The target was a hemagglutinin repeat protein from Gammaproteobacteria, or possibly one domain of it.

Target sequence: MLAGRDGLSLDGGELFNGDGGRLDSQNSLSVSLGGVLHNQGGALVSEGRLTARAARLDNRGGTFSSAGALALTSQAALDNQGGRLLSDAGVTLKGASSTTAVPA

Starting minibinder sequence: SSNIYGSNFKATIEYPGGKKARLELKRDENGRIYVKIELEVDGVPKPPEYLYQPEDEEKLPSEVFRKALELADKLAQ

Here is the predicted structure of the unmutated complex.
Amino acid sequence: MLAGRDGLSLDGGELFNGDGGRLDSQNSLSVSLGGVLHNQGGALVSEGRLTARAARLDNRGGTFSSAGALALTSQAALDNQGGRLLSDAGVTLKGASSTTAVPA
Amino acid sequence: SSNIYGSNFKATIEYPGGKKARLELKRDENGRIYVKIELEVDGVPKPPEYLYQPEDEEKLPSEVFRKALELADKLAQ
């Protein structure tokens, strides 16, 4: 289970968090990638704001969940087929092209 | 140099009690992946800790980095 992180900021190239992977924070979670965020079947969870930026974002069957605002930015495709984007404070999606159904 | 399949990862983790960790994924001269972990308490840095990928396992850089995040949590408790 997650230790008591107040904030987590990750900056990198490509991230594989699928197949039951989990990243979380008690206050803020920020992920900034130059490459693909693979979150198929994985979870990113924040008890505060959650921001993720990537060149491509693959959330098929995965979960992004935040108590604060959820903001996802993809330079290219954002694929949320079968995925969940959950926020108590609202979801903002930015991308060049999307084949996803965004939950209400 | 940039590397599409070999990702450079950096993280900053803030913990309660004035603690902060900085993590950086690196490669040694043989190409073996490791993560340097620098814990700081009230602005005073502690000696760095290192986490190497196991020699008998091939892991993605992000997987090694994820384990390093868990180690940072332990060091910060």

All structures and binding outcomes described here were computed, not measured in an experiment.

## Trial 1: D73F

Per the model, changing D to F at position 73 probably impaired recognition of the target severely. In the starting design, which served as the first reference, this residue of the binder's helix lay against target R5 and formed a salt bridge with it. The variant could not be placed reliably on the target, plausibly because phenylalanine has no negative charge to pair with arginine.

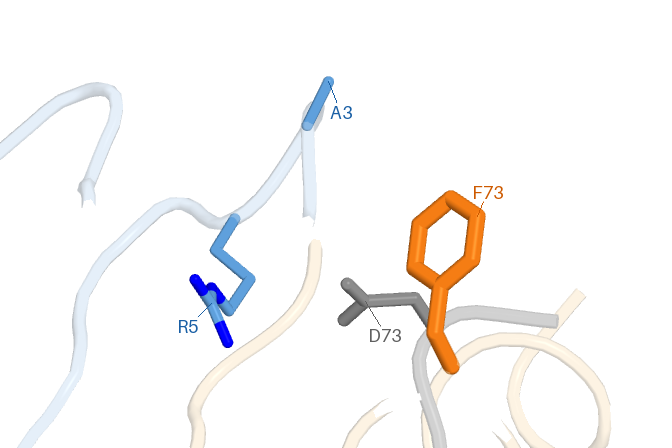
D to F at position 73 near target A3 and R5, with the old side chain gray, the new one orange and target residues blue. Throughout, dashed lines are the polar contacts of just the one model drawn; some don't hold up in repeat predictions, and the text doesn't count them.

## Trial 2: D73E

With D changed to E at position 73, predicted binding was weaker than for the reference. Glutamate kept the charge, yet the binder's placement became uncertain. Its extra methylene may have put the carboxylate in a poorer position for target R5, suggesting that reach mattered along with charge.

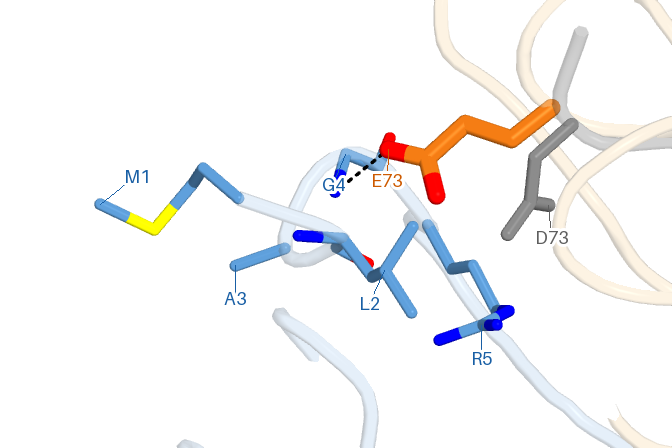
D to E at position 73, with target M1 through R5.

## Trial 3: D73Y

Judged against the reference, the variant with Y replacing D at position 73 had a far looser predicted hold, and no dependable binding arrangement emerged. Tyrosine's hydroxyl can form hydrogen bonds but cannot replace a salt bridge to target R5. Both bulky, neutral rings fared worse than glutamate, and D73 stayed.

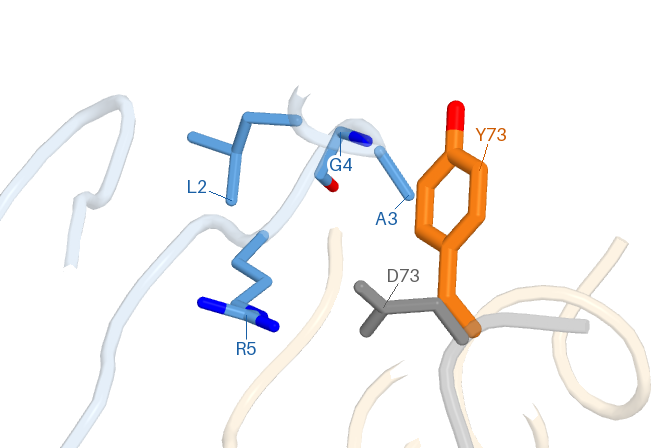
D to Y at position 73, with the variant overlaid on the earlier pose beside target L2 through R5.

## Trial 4: G6M

Predicted binding went up on changing G to M at position 6, and this variant became the reference. Glycine, in the binder's first strand, had made no steady target contact. Methionine lay against target L10, D11, G12 and L15, its flexible, nonpolar side chain a natural partner for the leucines.

The binder also shifted. Its I4 met target L23, while its Y5 and S7 gained backbone hydrogen bonds to target F16 and G13, respectively. In exchange, binder F9 left target E14 and L15, and binder S62 lost its bond to the target F16 backbone. The gain probably reflected both the new packing and fuller pairing of the first strand with the target.

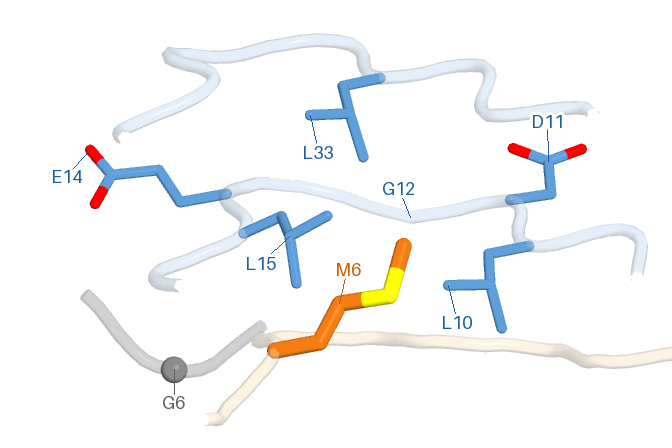
G to M at position 6, with the old binder overlaid on the new pose near target L10, D11, G12 and L15.

## Trial 5: E14K

With E changed to K at position 14, the binder was predicted to underperform the reference. This second-strand residue formed backbone hydrogen bonds with target D6 and G7 both before and after the charge reversal, so the contacts did not explain the loss.

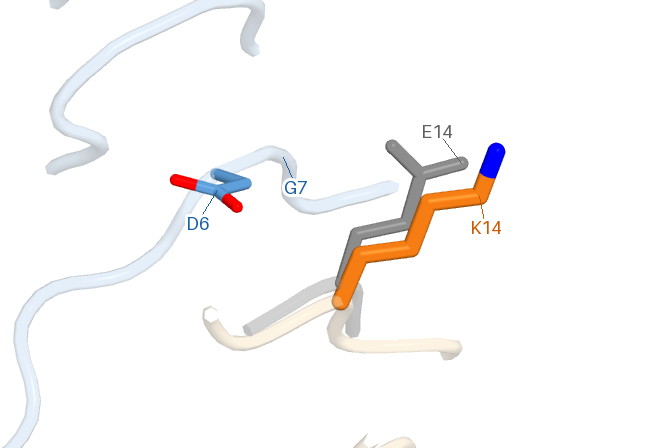
E to K at binder position 14, with target D6 and G7.

## Trial 6: Y15N

The model indicated that Y to N at position 15 probably impaired recognition greatly. Tyrosine, in the second strand, had rested against target R5. Asparagine still touched that residue and added a hydrogen bond to its backbone, and binder E14 and P16 gained contacts nearby. However, binder I13 lost its packing with target R5, and binder F65 with target L10. The new contacts apparently could not make up for that packing and for a broad aromatic face beside arginine.

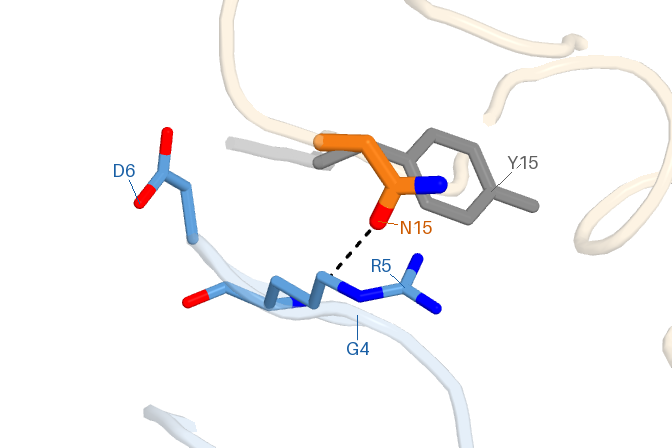
Y to N at position 15, with target G4, R5 and D6.

## Trial 7: M6I

With M changed to I at position 6, computed binding was about the same as for the reference, which kept methionine. Isoleucine retained target L10 and L15 but gave up D11 and G12, while binder S2 gained a contact with target G20. This suggested that covering the leucines was the more important job at position 6.

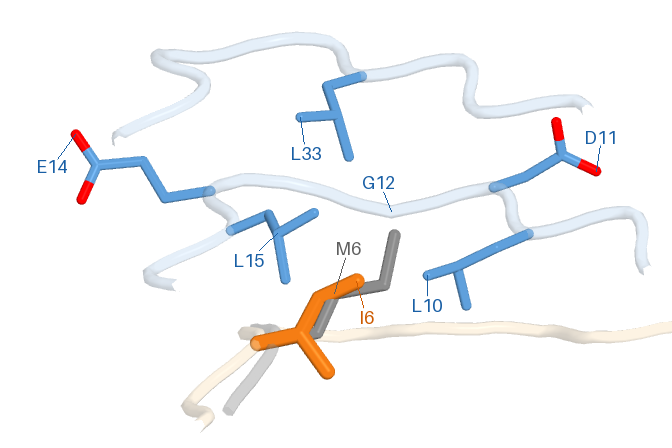
M to I at position 6, with target L10, D11, G12 and L15.

## Trial 8: Y15Q

Compared with the reference, the predicted hold was far looser after Y to Q at position 15. The substitution removed the ring that had lain against target R5, and the model found no convincing fit for the variant. Glutamine is longer than asparagine, but neither amide appeared able to stand in for tyrosine.

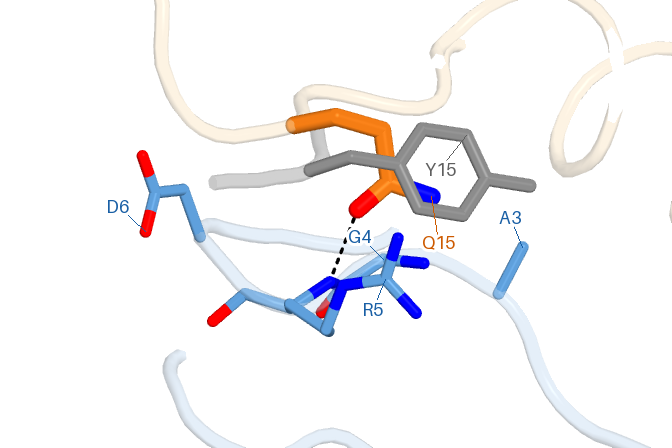
Y to Q at position 15, with target A3 through D6.

## Trial 9: L69W

Predicted binding fell sharply with L to W at position 69. This helix leucine had only grazed target R5 and L23, yet with tryptophan the binder could not be positioned reliably. The large ring may have crowded the interface or disturbed the seating of the helix.

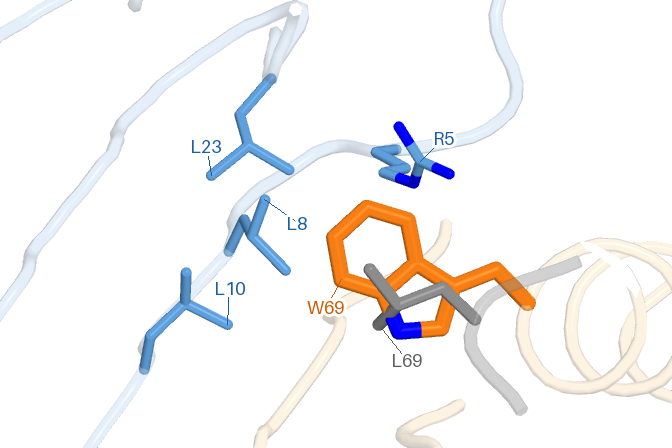
L to W at position 69, with target R5, L8, L10 and L23.

## Trial 10: E14R and L69K

Carrying E to R at position 14 and L to K at position 69, the binder greatly underperformed the reference in the prediction. Its placement was too uncertain to tell whether the backbone bonds from position 14 to target D6 and G7 survived. Added positive charge near target R5 might have been unfavorable, but neither substitution was tested alone.

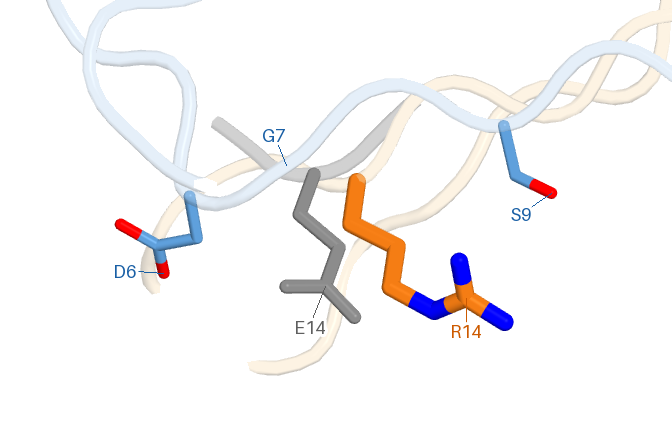
E to R at binder position 14, with target D6, G7 and S9.

## Trial 11: Y5G and L69Q

According to the model, Y to G at position 5 together with L to Q at position 69 probably did great harm to recognition. Binder Y5 had packed against target F16 and paired with its backbone, whereas glycine made no lasting contact. Q69 gained a hydrogen bond to target R5, but the binder shifted, separating its I4 from target L23 and breaking the backbone pairing of its S7 with target G13 and E14. Glycine may have loosened the first strand, although the two effects could not be separated.

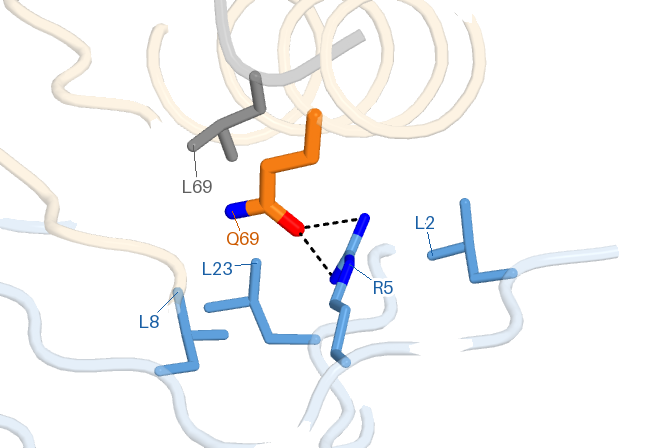
L to Q at position 69, with target L2, R5, L8 and L23.

## Trial 12: R22I and K67L

With R to I at position 22 and K to L at position 67 in place, predicted binding was far weaker than for the reference. These binder positions, in the third strand and the helix, had no steady target contact before or after. Even so, binder I4 lost target L23 and binder S7 lost its bonds to target E14, while binder F9 regained target L15. An indirect effect through the binder's fold was possible, but the contacts left the cause unclear.

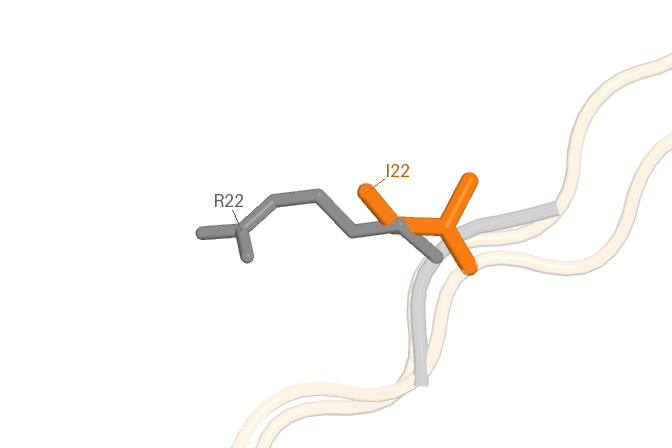
R to I at binder position 22, with no target residue close enough to be drawn.

## Trial 13: M6W

Set against the reference, the variant with W replacing M at position 6 had a looser modelled hold. Tryptophan merely brushed target G13, abandoning methionine's contacts. The binder moved, bringing its F9 onto target G12, L15 and L33, but losing the contact of its I4 with target L23 and backbone bonds to target F16 and G13. The rigid ring was probably too large for the space that methionine and isoleucine had occupied.

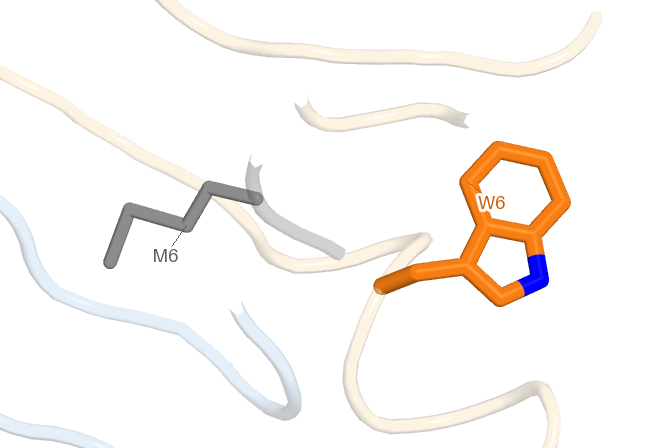
M to W at position 6, with the old binder overlaid on the new pose and no target residue near enough to show.

## Trial 14: S7G

Computed binding dropped steeply with S to G at position 7. Serine had paired with the backbones of target G13 and E14 and made a further hydrogen bond to the E14 backbone. Glycine held no steady contact, and in the shifted complex binder I4, Y5 and M6 lost interactions with target L23, F16 and L15, respectively. Binder A11 and S62 gained contacts, but losing the hydroxyl and adding flexibility probably unseated the first strand.

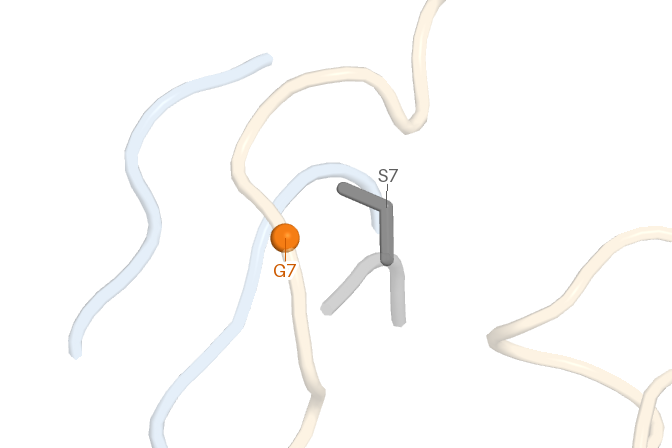
S to G at position 7, with the old binder overlaid on the new pose and no target residue within drawing range.

## Trial 15: I4V and M6L

Given I to V at position 4 and M to L at position 6, the binder was predicted to fall short of the reference. The loop residue I4 had rested against target G21 and L23, while the shorter valine only skimmed target F16. Leucine at position 6 reached target L15 but not L10. Binder E14 gained a contact with target D6, yet reduced nonpolar packing at either or both substituted sites probably outweighed it.

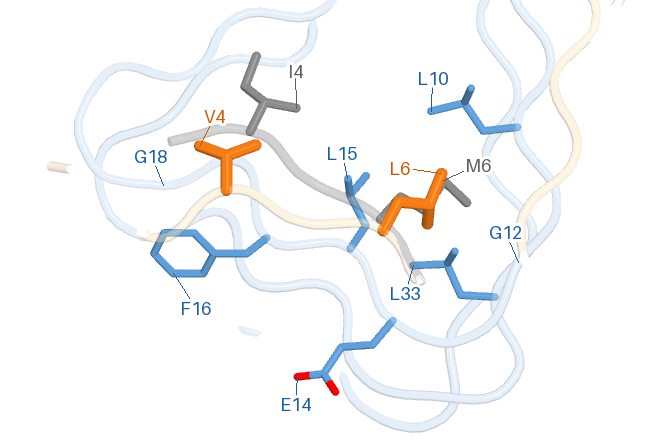
I to V at position 4 and M to L at position 6, with target L10, G12, L15 and F16.

## Trial 16: Y5R and L71K

Per the model, Y to R at position 5 combined with L to K at position 71 probably enhanced recognition, and both entered the reference. Like tyrosine, the binder's new R5 paired with the target F16 backbone and lay against that residue, as arginine's long aliphatic stem can. Position 71, in the helix, had no steady target contact in either form. The unchanged contacts revealed neither the reason for the gain nor which substitution supplied it.

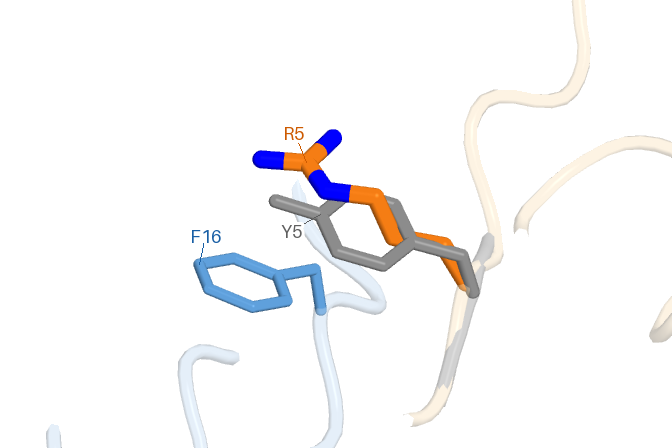
Y to R at binder position 5, with target F16.

## Trial 17: M6S and S7Q

With M to S at position 6 and S to Q at position 7, binding was expected to be much weaker than for the reference. The small, polar S6 made only glancing contact with target E14, and Q7 kept none of the hydrogen bonds of S7. The binder shifted, its F9 settling on target L10, G12 and L15 as its I4 left target G21 and L23 and its R5 lost the backbone bond to target F16. Either substitution could have dislodged the first strand.

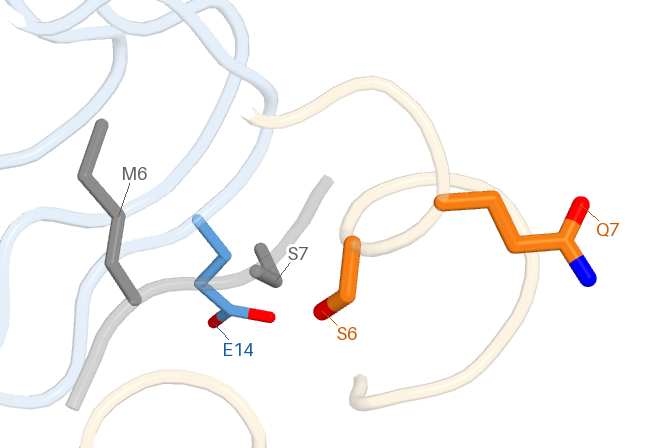
M to S at position 6 and S to Q at position 7, with the old binder overlaid on the new pose near target E14.

## Trial 18: E63N

Judged against the reference, the predicted hold was firmer after E to N at position 63, and the substitution was kept. Neither residue at this helix position made steady contact with the target. The change removed a negative charge, but the contacts offered no explanation for the improvement.

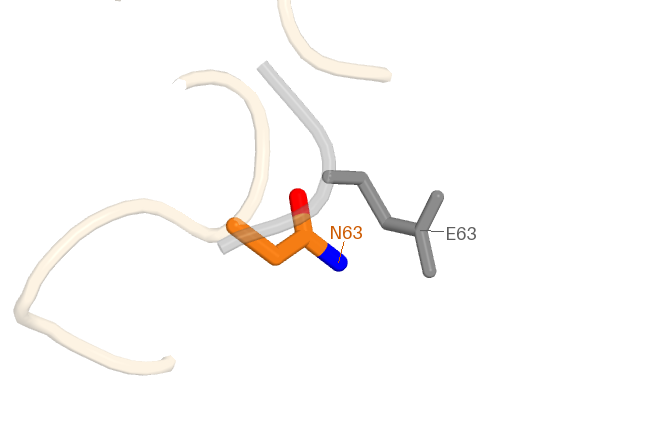
E to N at position 63, with no target residue close enough to appear.

## What the predictions favor

The best design combined G to M at position 6, Y to R at position 5, L to K at position 71 and E to N at position 63. Its predicted binding was far better than that of the starting design, and its interface was modelled with confidence.

Final sequence: SSNIRMSNFKATIEYPGGKKARLELKRDENGRIYVKIELEVDGVPKPPEYLYQPEDEEKLPSNVFRKALEKADKLAQ

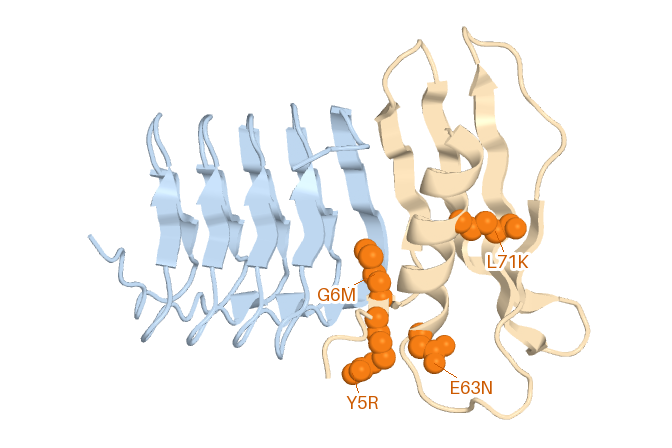
The whole final complex, with the target pale blue, the binder pale orange and side chains that differ from the start as orange spheres.

The predictions favor a binder that pairs its strands with the target's backbone. Binder R5 and S7 bonded to target F16, G13 and E14, while binder K10, T12 and E14 bonded to target D11, S9, G7 and D6. Nonpolar packing accompanied this pairing, with binder I4 against target L23, I13 against target L8, P61 against target F16 and F65 against target L10. Position 6 did best with methionine or isoleucine, which reached both target L10 and L15, and position 7 with serine. Around target R5, the preferred partners were an aromatic tyrosine at binder position 15 and a short, acidic aspartate at 73, with leucine retained at 69.

The predictions argue against tryptophan at binder positions 6 and 69, glycine at 7, lysine at 14, amides at 15, and aromatic rings or a longer acid at 73. Positions without steady target contact also deserve attention, since substitutions there moved predicted binding in both directions.